Student: The target is a putative chitinase from Pseudomonadota, possibly just one domain of it. Its sequence is: MLNDHVVRSLYPKAPASHAEGFAERAARAFAVHGLSGSAILYFLATIGHETQGLTRFEENLNYRASRLLQVWPARFRSLEVAAKFEGAPVKLANLVYAARMGNGDEASGDGYRYRGRGYIQLTGRSSYLAIGKEVGLDLVGQPDLVAAPEHALDIATAYWRSQGLLAISSFEGVCRRINGGAIGLDDRRNWLKRVTAILASEGD

The starting binder is a 73-residue miniprotein: MTDEEKARILAEEFKKHGVKASLEDARAVVEVMKENPGKTPEELGDMLHNSGKNPSDNLEKAFEAYRKRVAAQ

Structure prediction before any mutation:
């Protein structure tokens, strides 16, 4: 059973807005969406990885030009081209996410509006729409709710259920099903080890 | 072609296209492709993207190249 002490042990650097009430909100979300047993361990490990221990709730799109060349070598073929997007997260997001994941074109603004946010880095208009329907929220019209402390757990656990993860018995299988989870397994395994040890020592 | 041979080809294409991924990661992605038959390179890129590490465009290009190599075998 999660409690405030266990949450602070799991995520010691989480801001108060997310850490306070986390255990209660998690218990409600787990009950509503059917998470129990090892699924709770896998979920807590996953959100720990995705949020860097509940310290970051949206993707960073604020890049220097030299970094843009490294990350998007096909899009930014010179420093001159990349300089147009340096320190411009809205402009960059609308470029790189245009017409992907259910987003409209660059002019739509959808790339930034539906950027990766929340406890599972929900990304793209299609996912915001689908999960919004699942939890009864207008996430397309109010996308900032995805990372709001009062909704983030409900949204992340609804996503977890929607991806069929409750039927998967191994952590590696869960990671393969999660967007982005097949890559970077070492850190995800380290988080599972941490969560397992903390919950075992706390009698959960 | 074995899954291990596929993983080695994919890891090479990941490296060529700026995808930060180990061979172990490539093995996991081969499993993703098996679990999601019919997904396009664009869809796979979107599934696996990480904006600060592995953007969907880089992944998409790696998957396109991977499929050409596998088809040529």
């Amino acid at each position: 059973m999660l409690n405030d002490h266990v949450v602070r042990s799991l995520y010691p650097k989480a801001p108060a807005s997310h850490a306070e009430g986390f255990a209660e909100r998690a218990a409600r979300a787990f009950a509503v969406h059917g998470l129990s047993g090892s699924a709770i361990l896998y979920f807590l490990a996953t959100i720990g990885h995705e949020t860097q221990g509940l310290t970051r709730f949206e993707e960073n799109l604020n890049y220097r030009a030299s970094r843009l060349l490294q990350v998007w070598p096909a899009r930014f073929r010179s420093l001159e081209v990349a300089a147009k997007f340096e320190g411009a997260p809205v402009k960059l997001a609308n470029l790189v996410y245009a017409a992907r994941m259910g987003n409209g074109d660059e002019a739509s603004g959808d790339g930034y509006r539906y950027r990766g946010r929340g406890y599972i880095q929900l990304t793209g208009r299609s996912s915001y729409l689908a999960i919004g329907k699942e939890v009864g929220l207008d996430l397309v019209g109010q996308p900032d709710l995805v990372a709001a402390p009062e909704h983030a757990l409900d949204i992340a656990t609804a996503y977890w259920r929607s991806q069929g993860l409750l039927a998967i018995s191994s952590f590696e299988g869960v990671c393969r099903r999660i967007n982005g989870g097949a890559i970077g397994l070492d850190d995800r395994r380290n988080w599972l080890k941490r969560v397992t040890a903390i919950l075992a020592s706390e009698g959960d | 072609m074995t899954d291990e041979e596929k993983a080695r080809i994919l890891a090479e294409e990941f490296k060529k296209h700026g995808v930060k991924a180990s061979l172990e990661d490539a093995r996991a992605v081969v499993e993703v492709m098996k679990e999601n038959p019919g997904k396009t390179p664009e869809e796979l890129g979107d599934m696996l993207h990480n904006s600060g590490k592995n953007p969907s465009d880089n992944l998409e290009k790696a998957f396109e190249a991977y499929r050409k190599r596998v088809a040529a075998q």

What is the site like?

Tutor: It spans helices and loops of the target, with arginines R75, R100, R176 and R189, nonpolar or aromatic V71, W72, Y97, M101 and I183, and exposed backbone from N179 to L185. Every structure and outcome here is computed rather than measured, so experiments might disagree.

Student: True or false: changing the binder's S51I would outperform the starting design.

Tutor: False, it is predicted to underperform. In a binder loop, S51 hydrogen-bonds to the target's E59 and, through its backbone, to Y63. Isoleucine merely rests against E59, suggesting that this acidic neighbor prefers a hydroxyl to a hydrocarbon. The starting design remains the current lead.

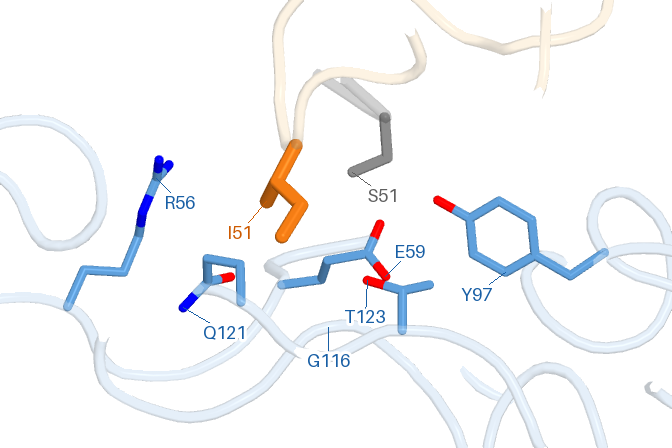
S51I near the target's E59, Y97 and T123, with the old side chain gray, the new one orange and target residues blue. Each close-up shows one of several predicted models, with close polar atoms joined by dashes; the text goes by what most predictions agree on, which may be fewer bonds.

Student: Tell me whether S56W with N58F affects binding.

Tutor: It seems to: predicted binding weakens sharply. Both sit in binder helix 4, where S56 hydrogen-bonds to the target's R100 and N58 to the backbone of V71. The rings trade those bonds for packing, tryptophan against R100 and phenylalanine against Q70, V71 and P73. The binder's E42 gains a salt bridge to R100, but its D46 loses packing there. Bulk may be disruptive, though neither change is isolated.

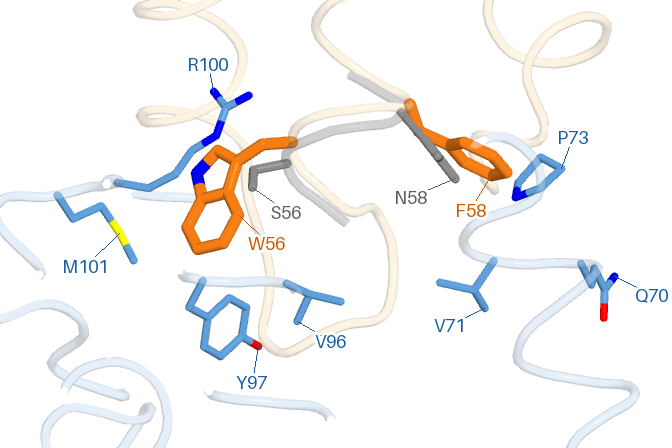
S56W and N58F beside the target's Q70, V71, P73 and R100.

Student: Is E31Q with L48R an upgrade?

Tutor: No, a large predicted downgrade, with no reliable placement on the target. In the current lead, E31 in helix 2 lies against the target's R176, and L48 in helix 3 grazes G180, A182 and I183. Removing an acid near arginine could hurt, as could putting a long cation beside nonpolar residues.

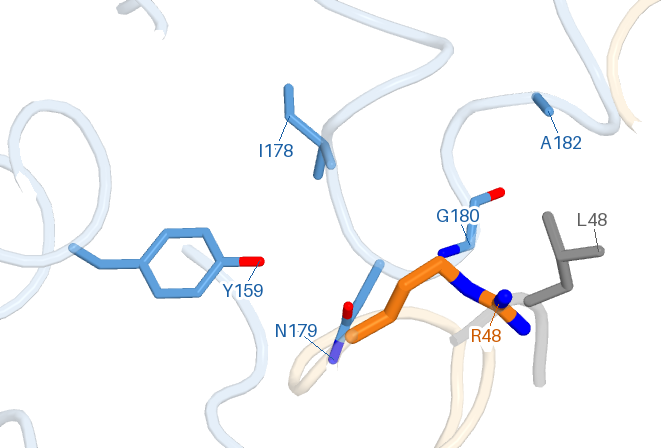
L48R laid onto the earlier design's pose, near the target's N179, G180 and A182.

Student: What's the likely effect of S56P?

Tutor: Likely a gain in binding, and this mutant becomes the current lead. Serine's hydrogen bond to the target's R100 gives way to proline nestling against both Y97 and R100. Proline suits aromatic neighbors and the start of a helix, so it may improve the fit while steadying helix 4.

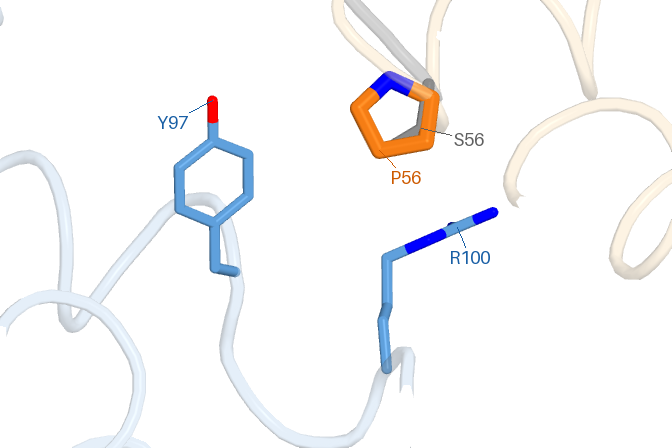
S56P beside the target's Y97 and R100.

Student: True or false: the D46E mutant would beat the current lead.

Tutor: False, it is predicted to fall far short. D46, in helix 3, lies against the target's R100 and M101 and forms a salt bridge with R100. Glutamate loses that bridge, instead touching M101 and hydrogen-bonding to its backbone, while the binder's V29 leaves the target's I183. The charge is unchanged, so length appears to matter.

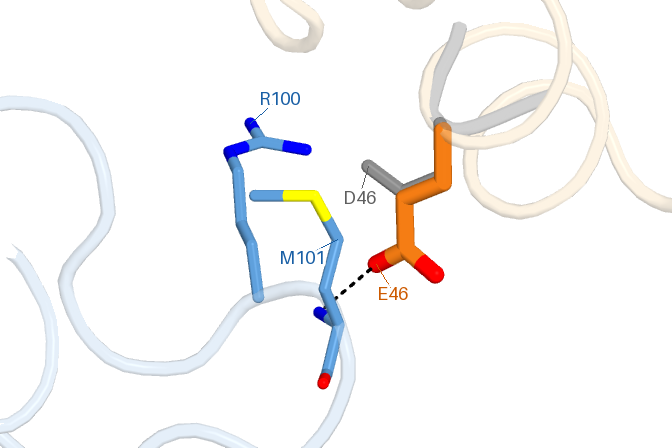
D46E beside the target's R100 and M101.

Student: Tell me whether D25N with G52A affects binding.

Tutor: It seems to: modelled binding weakens greatly. D25, in helix 2, touches the target's I183 and hydrogen-bonds to the backbone of G184 and L185, whereas asparagine bonds to the backbone of A182. Loop residue G52 only brushes the target's Y63, while alanine meets its E50 and Q121. The whole binder shifts, and either change could be responsible.

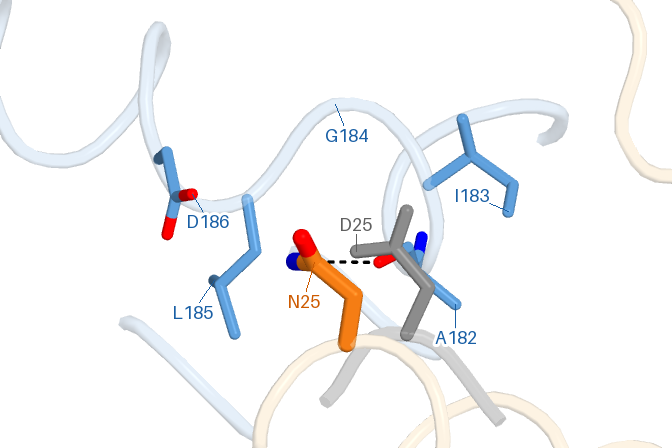
D25N near the target's A182, I183, G184 and L185.

Student: Is A21V with E60K an upgrade?

Tutor: No, a steep predicted downgrade, without a dependable bound structure. A21, in a loop, skims the target's I183, and E60, in helix 4, forms a salt bridge with R100. Lysine would face a like charge, a plausible cause, but valine may contribute too.

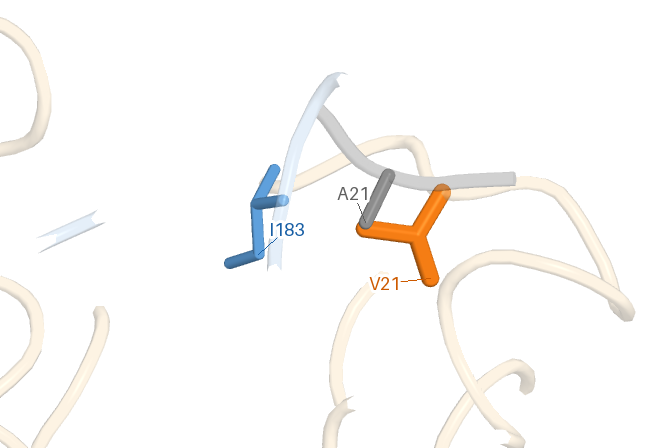
A21V laid onto the earlier design's pose, near the target's I183.

Student: What's the likely effect of D46S?

Tutor: Likely a heavy loss in binding. Serine makes only glancing contact with the target's R100, M101 and N179, and the salt bridge disappears. Being small and polar is apparently not enough at this helix 3 position.

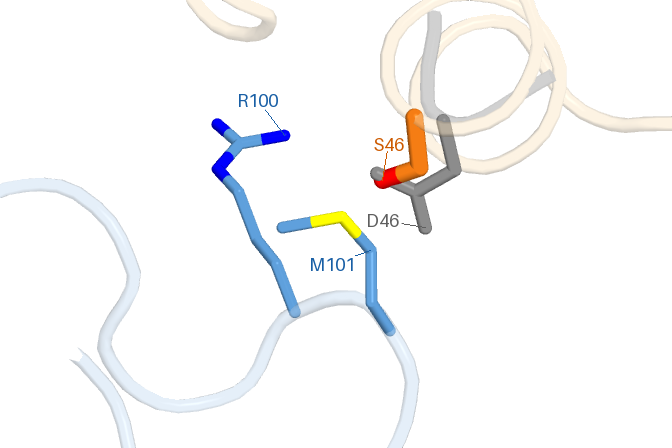
D46S near the target's R100 and M101.

Student: True or false: L48Y would outperform the current lead.

Tutor: False, it is expected to do much worse. Leucine lightly touches the target's N179, G180, A182 and I183, while tyrosine presses against G180. The binder's H49 gains contact with the target's M101, but its V29 loses I183. A large ring may crowd this target loop.

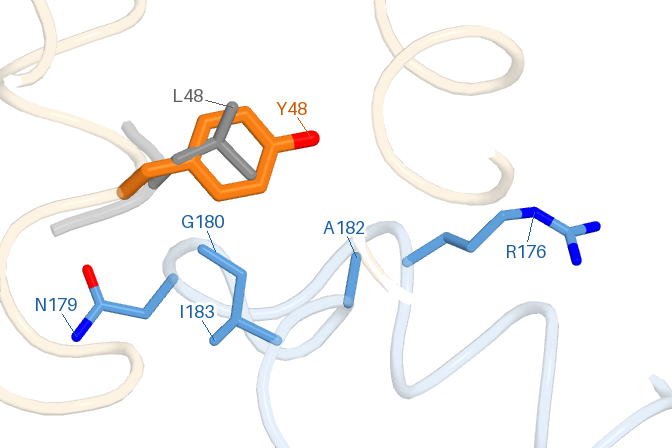
L48Y beside the target's N179, G180, A182 and I183.

Student: Tell me whether A28K with D46G affects binding.

Tutor: It seems to: predicted binding drops steeply, and the binder's placement becomes uncertain. A28, in helix 2, sits against the target's A182, where lysine may not fit. Glycine removes the side chain that pairs with the target's R100 and could loosen helix 3. Their separate effects are unknown.

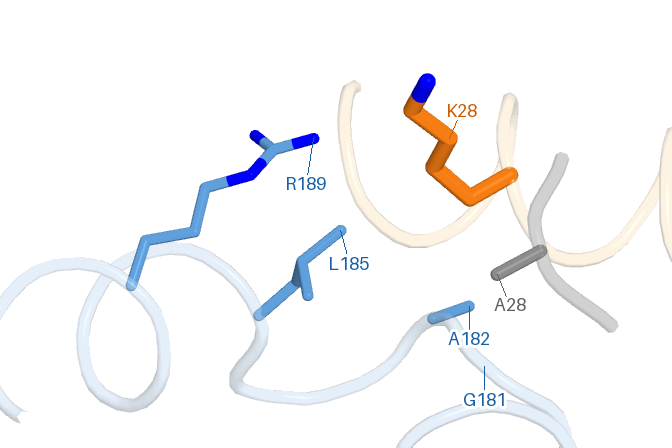
A28K near the target's A182, L185 and R189.

Student: Is A21E an upgrade?

Tutor: No, a major predicted downgrade. Glutamate lies against the target's I183, which alanine hardly reaches from its loop. The added contact doesn't explain the loss, though a charge beside a nonpolar side chain may be costly.

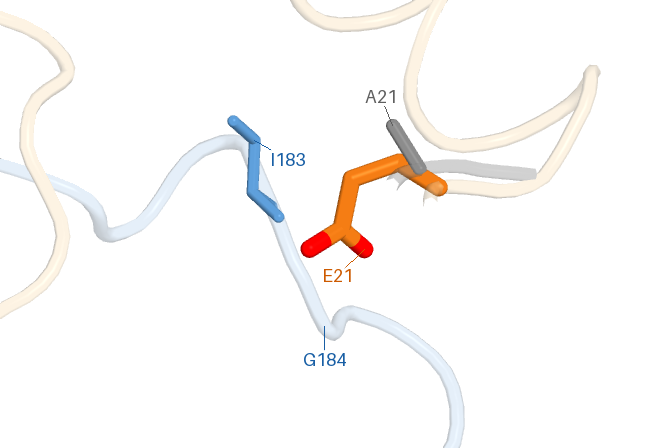
A21E near the target's I183 and G184.

Student: What's the likely effect of M33A with G38D?

Tutor: Likely a gain in binding, and both changes enter the current lead. Neither position 33, in helix 2, nor 38, in a loop, keeps steady contact with the target before or after. Hydrogen bonds involving backbone appear elsewhere, linking the binder's E42, D46 and N50 to the target's R100, N179 and G180, respectively. The effect seems indirect, perhaps through how the helices settle, and can't be assigned to either change.

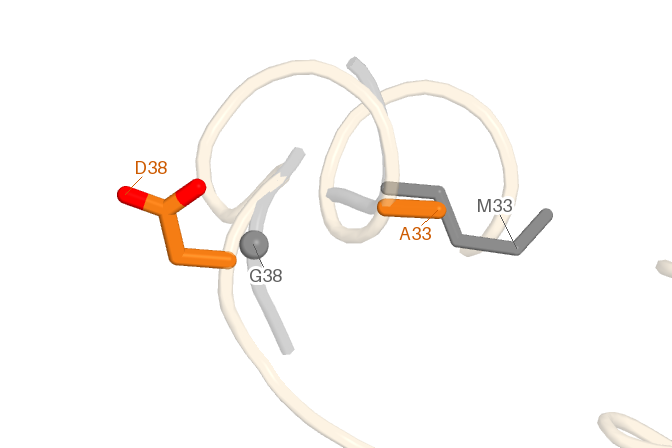
M33A and G38D, with no target residue close enough to be drawn.

Student: True or false: N54F with P56S would beat the current lead.

Tutor: False, it is predicted to do far worse, with no trustworthy docking. Loop residue N54 just grazes the target's I183, and serine gives up the proline that fits against Y97 and R100. The starting design docks with serine there, so phenylalanine is a suspect, although it isn't tested alone.

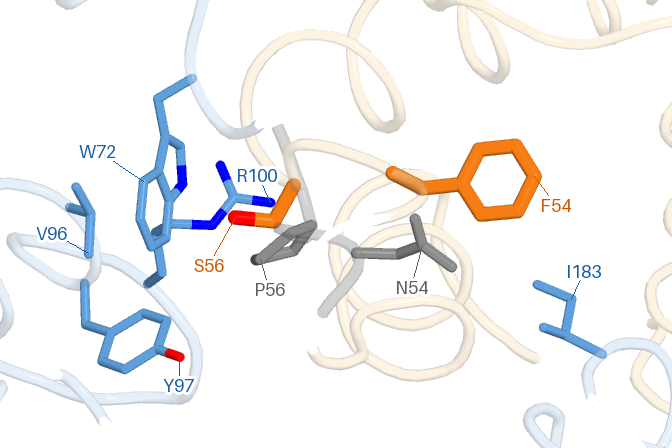
N54F and P56S with the target's W72, Y97, R100 and I183.

Student: Tell me whether L48V with D57E affects binding.

Tutor: It seems to: predicted binding improves, making this the current lead. In helix 3, valine settles against the target's I183, which leucine only brushes. In helix 4, glutamate keeps aspartate's salt bridge to the target's R75 and adds packing with W72 and R75. The binder's E42 and N50 lose their recently gained hydrogen bonds. A snugger fit may outweigh that, but the credit belongs to the pair.

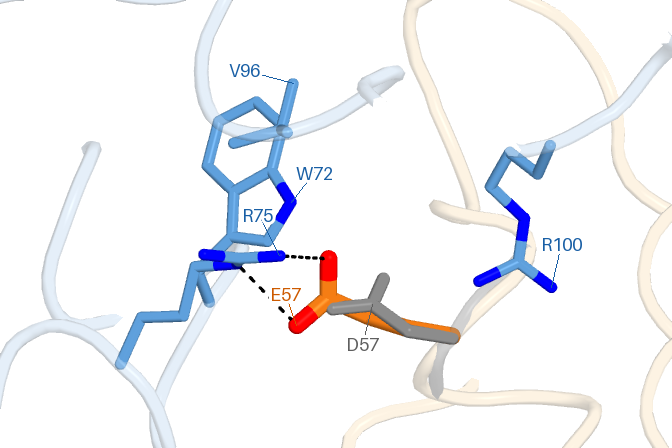
D57E beside the target's W72 and R75.

Student: Is E24S with P56E an upgrade?

Tutor: No, a large predicted downgrade. E24, in helix 2, forms a salt bridge with the target's R189 but sits near the like-charged D186. Serine hydrogen-bonds to D186 and gives up the bridge. Glutamate at 56 touches the target's R100 but not Y97, and the binder's H49 loses the target's M101 and T123. Any relief from repulsion seems too small to cover these losses.

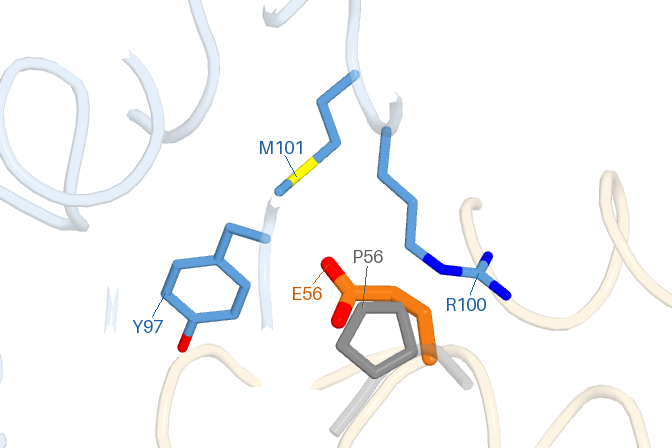
P56E near the target's Y97, R100 and M101.

Student: What's the likely effect of P55L with E60Q?

Tutor: Likely a severe loss in binding. Loop residue P55 rests against the target's V71 and W72, whereas leucine scarcely reaches W72. Glutamine loses the salt bridge to R100 and finds no steady partner. The binder shifts, and its E31 and V32 leave the target's R176. Both changes remove contacts, so either could be the cause.

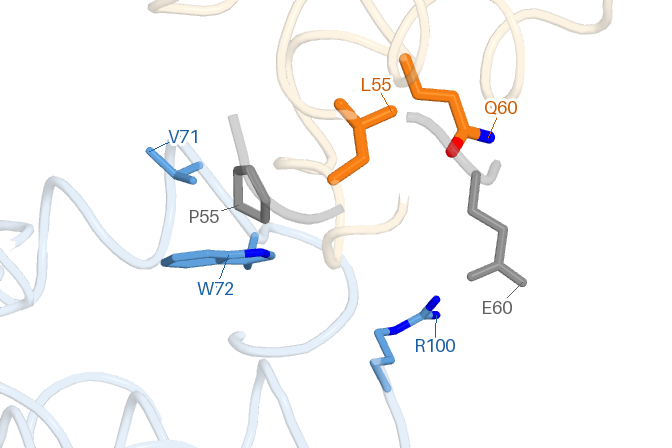
P55L and E60Q with the target's V71, W72 and R100.

Student: True or false: D25G would outperform the current lead.

Tutor: False, it is predicted to be much weaker, with no convincing bound arrangement. Glycine has no side chain to touch the target's I183 or bond to the backbone of G184 and L185, and it may destabilize helix 2. Carboxylates accept hydrogen bonds well from backbone amides, which would also fit the poor showing of the asparagine mutant.

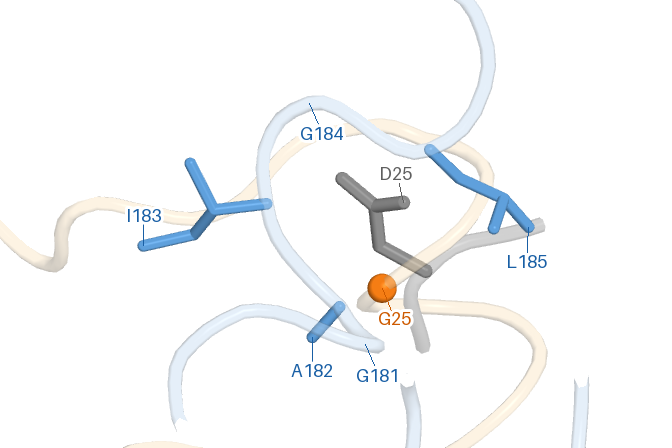
D25G near the target's I183, G184 and L185.

Student: Tell me whether D46Y affects binding.

Tutor: It seems to: modelled binding weakens drastically, and no reliable complex emerges. D46 pairs with the target's R100, touches M101 and makes a backbone hydrogen bond to N179. Tyrosine is bulky and uncharged. Together with the glutamate, serine and glycine mutants, this suggests that both aspartate's charge and its size matter.

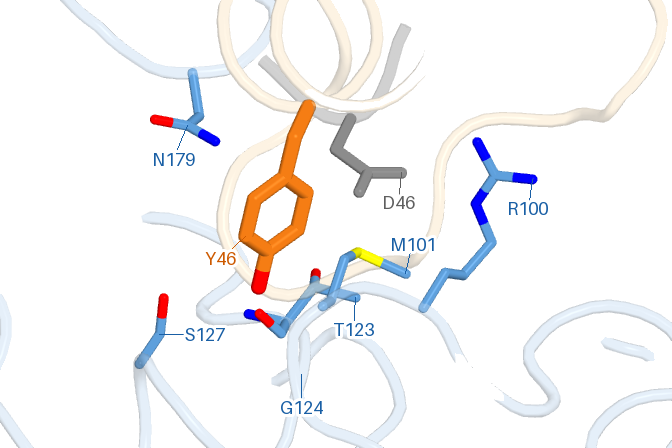
D46Y laid onto the earlier design's pose, near the target's R100, M101 and N179.

Student: Which design comes out best overall?

Tutor: The one carrying M33A, G38D, L48V, S56P and D57E. It is predicted to bind far better than the start, with a confidently modelled interface. Its sequence is: MTDEEKARILAEEFKKHGVKASLEDARAVVEVAKENPDKTPEELGDMVHNSGKNPPENLEKAFEAYRKRVAAQ

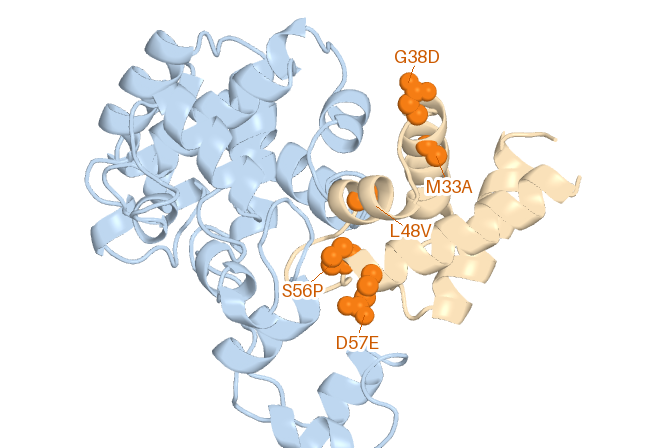
The whole final complex, with the target pale blue, the binder pale orange and side chains that differ from the start as orange spheres.

Student: So what does this target want from a binder?

Tutor: The predictions favor acids facing its arginines: the binder's D46 and E60 at R100, E57 at R75, E35 at R176 and E24 at R189. Single changes argue most strongly for aspartate at 46 and at 25, where it holds the target's G184 and L185 backbone. They also favor proline at 56, against the target's Y97, and serine over isoleucine at 51, near its E59.

Compact nonpolar residues fill out the modelled interface, with the binder's A28, V48 and P55 meeting the target's A182, I183 and W72, though support for these comes from paired changes. The predictions discourage a large ring at 48, glutamate at 21, and removing or lengthening the acid at 46. Mutants that add positive charge also fare badly, although each carries a second change.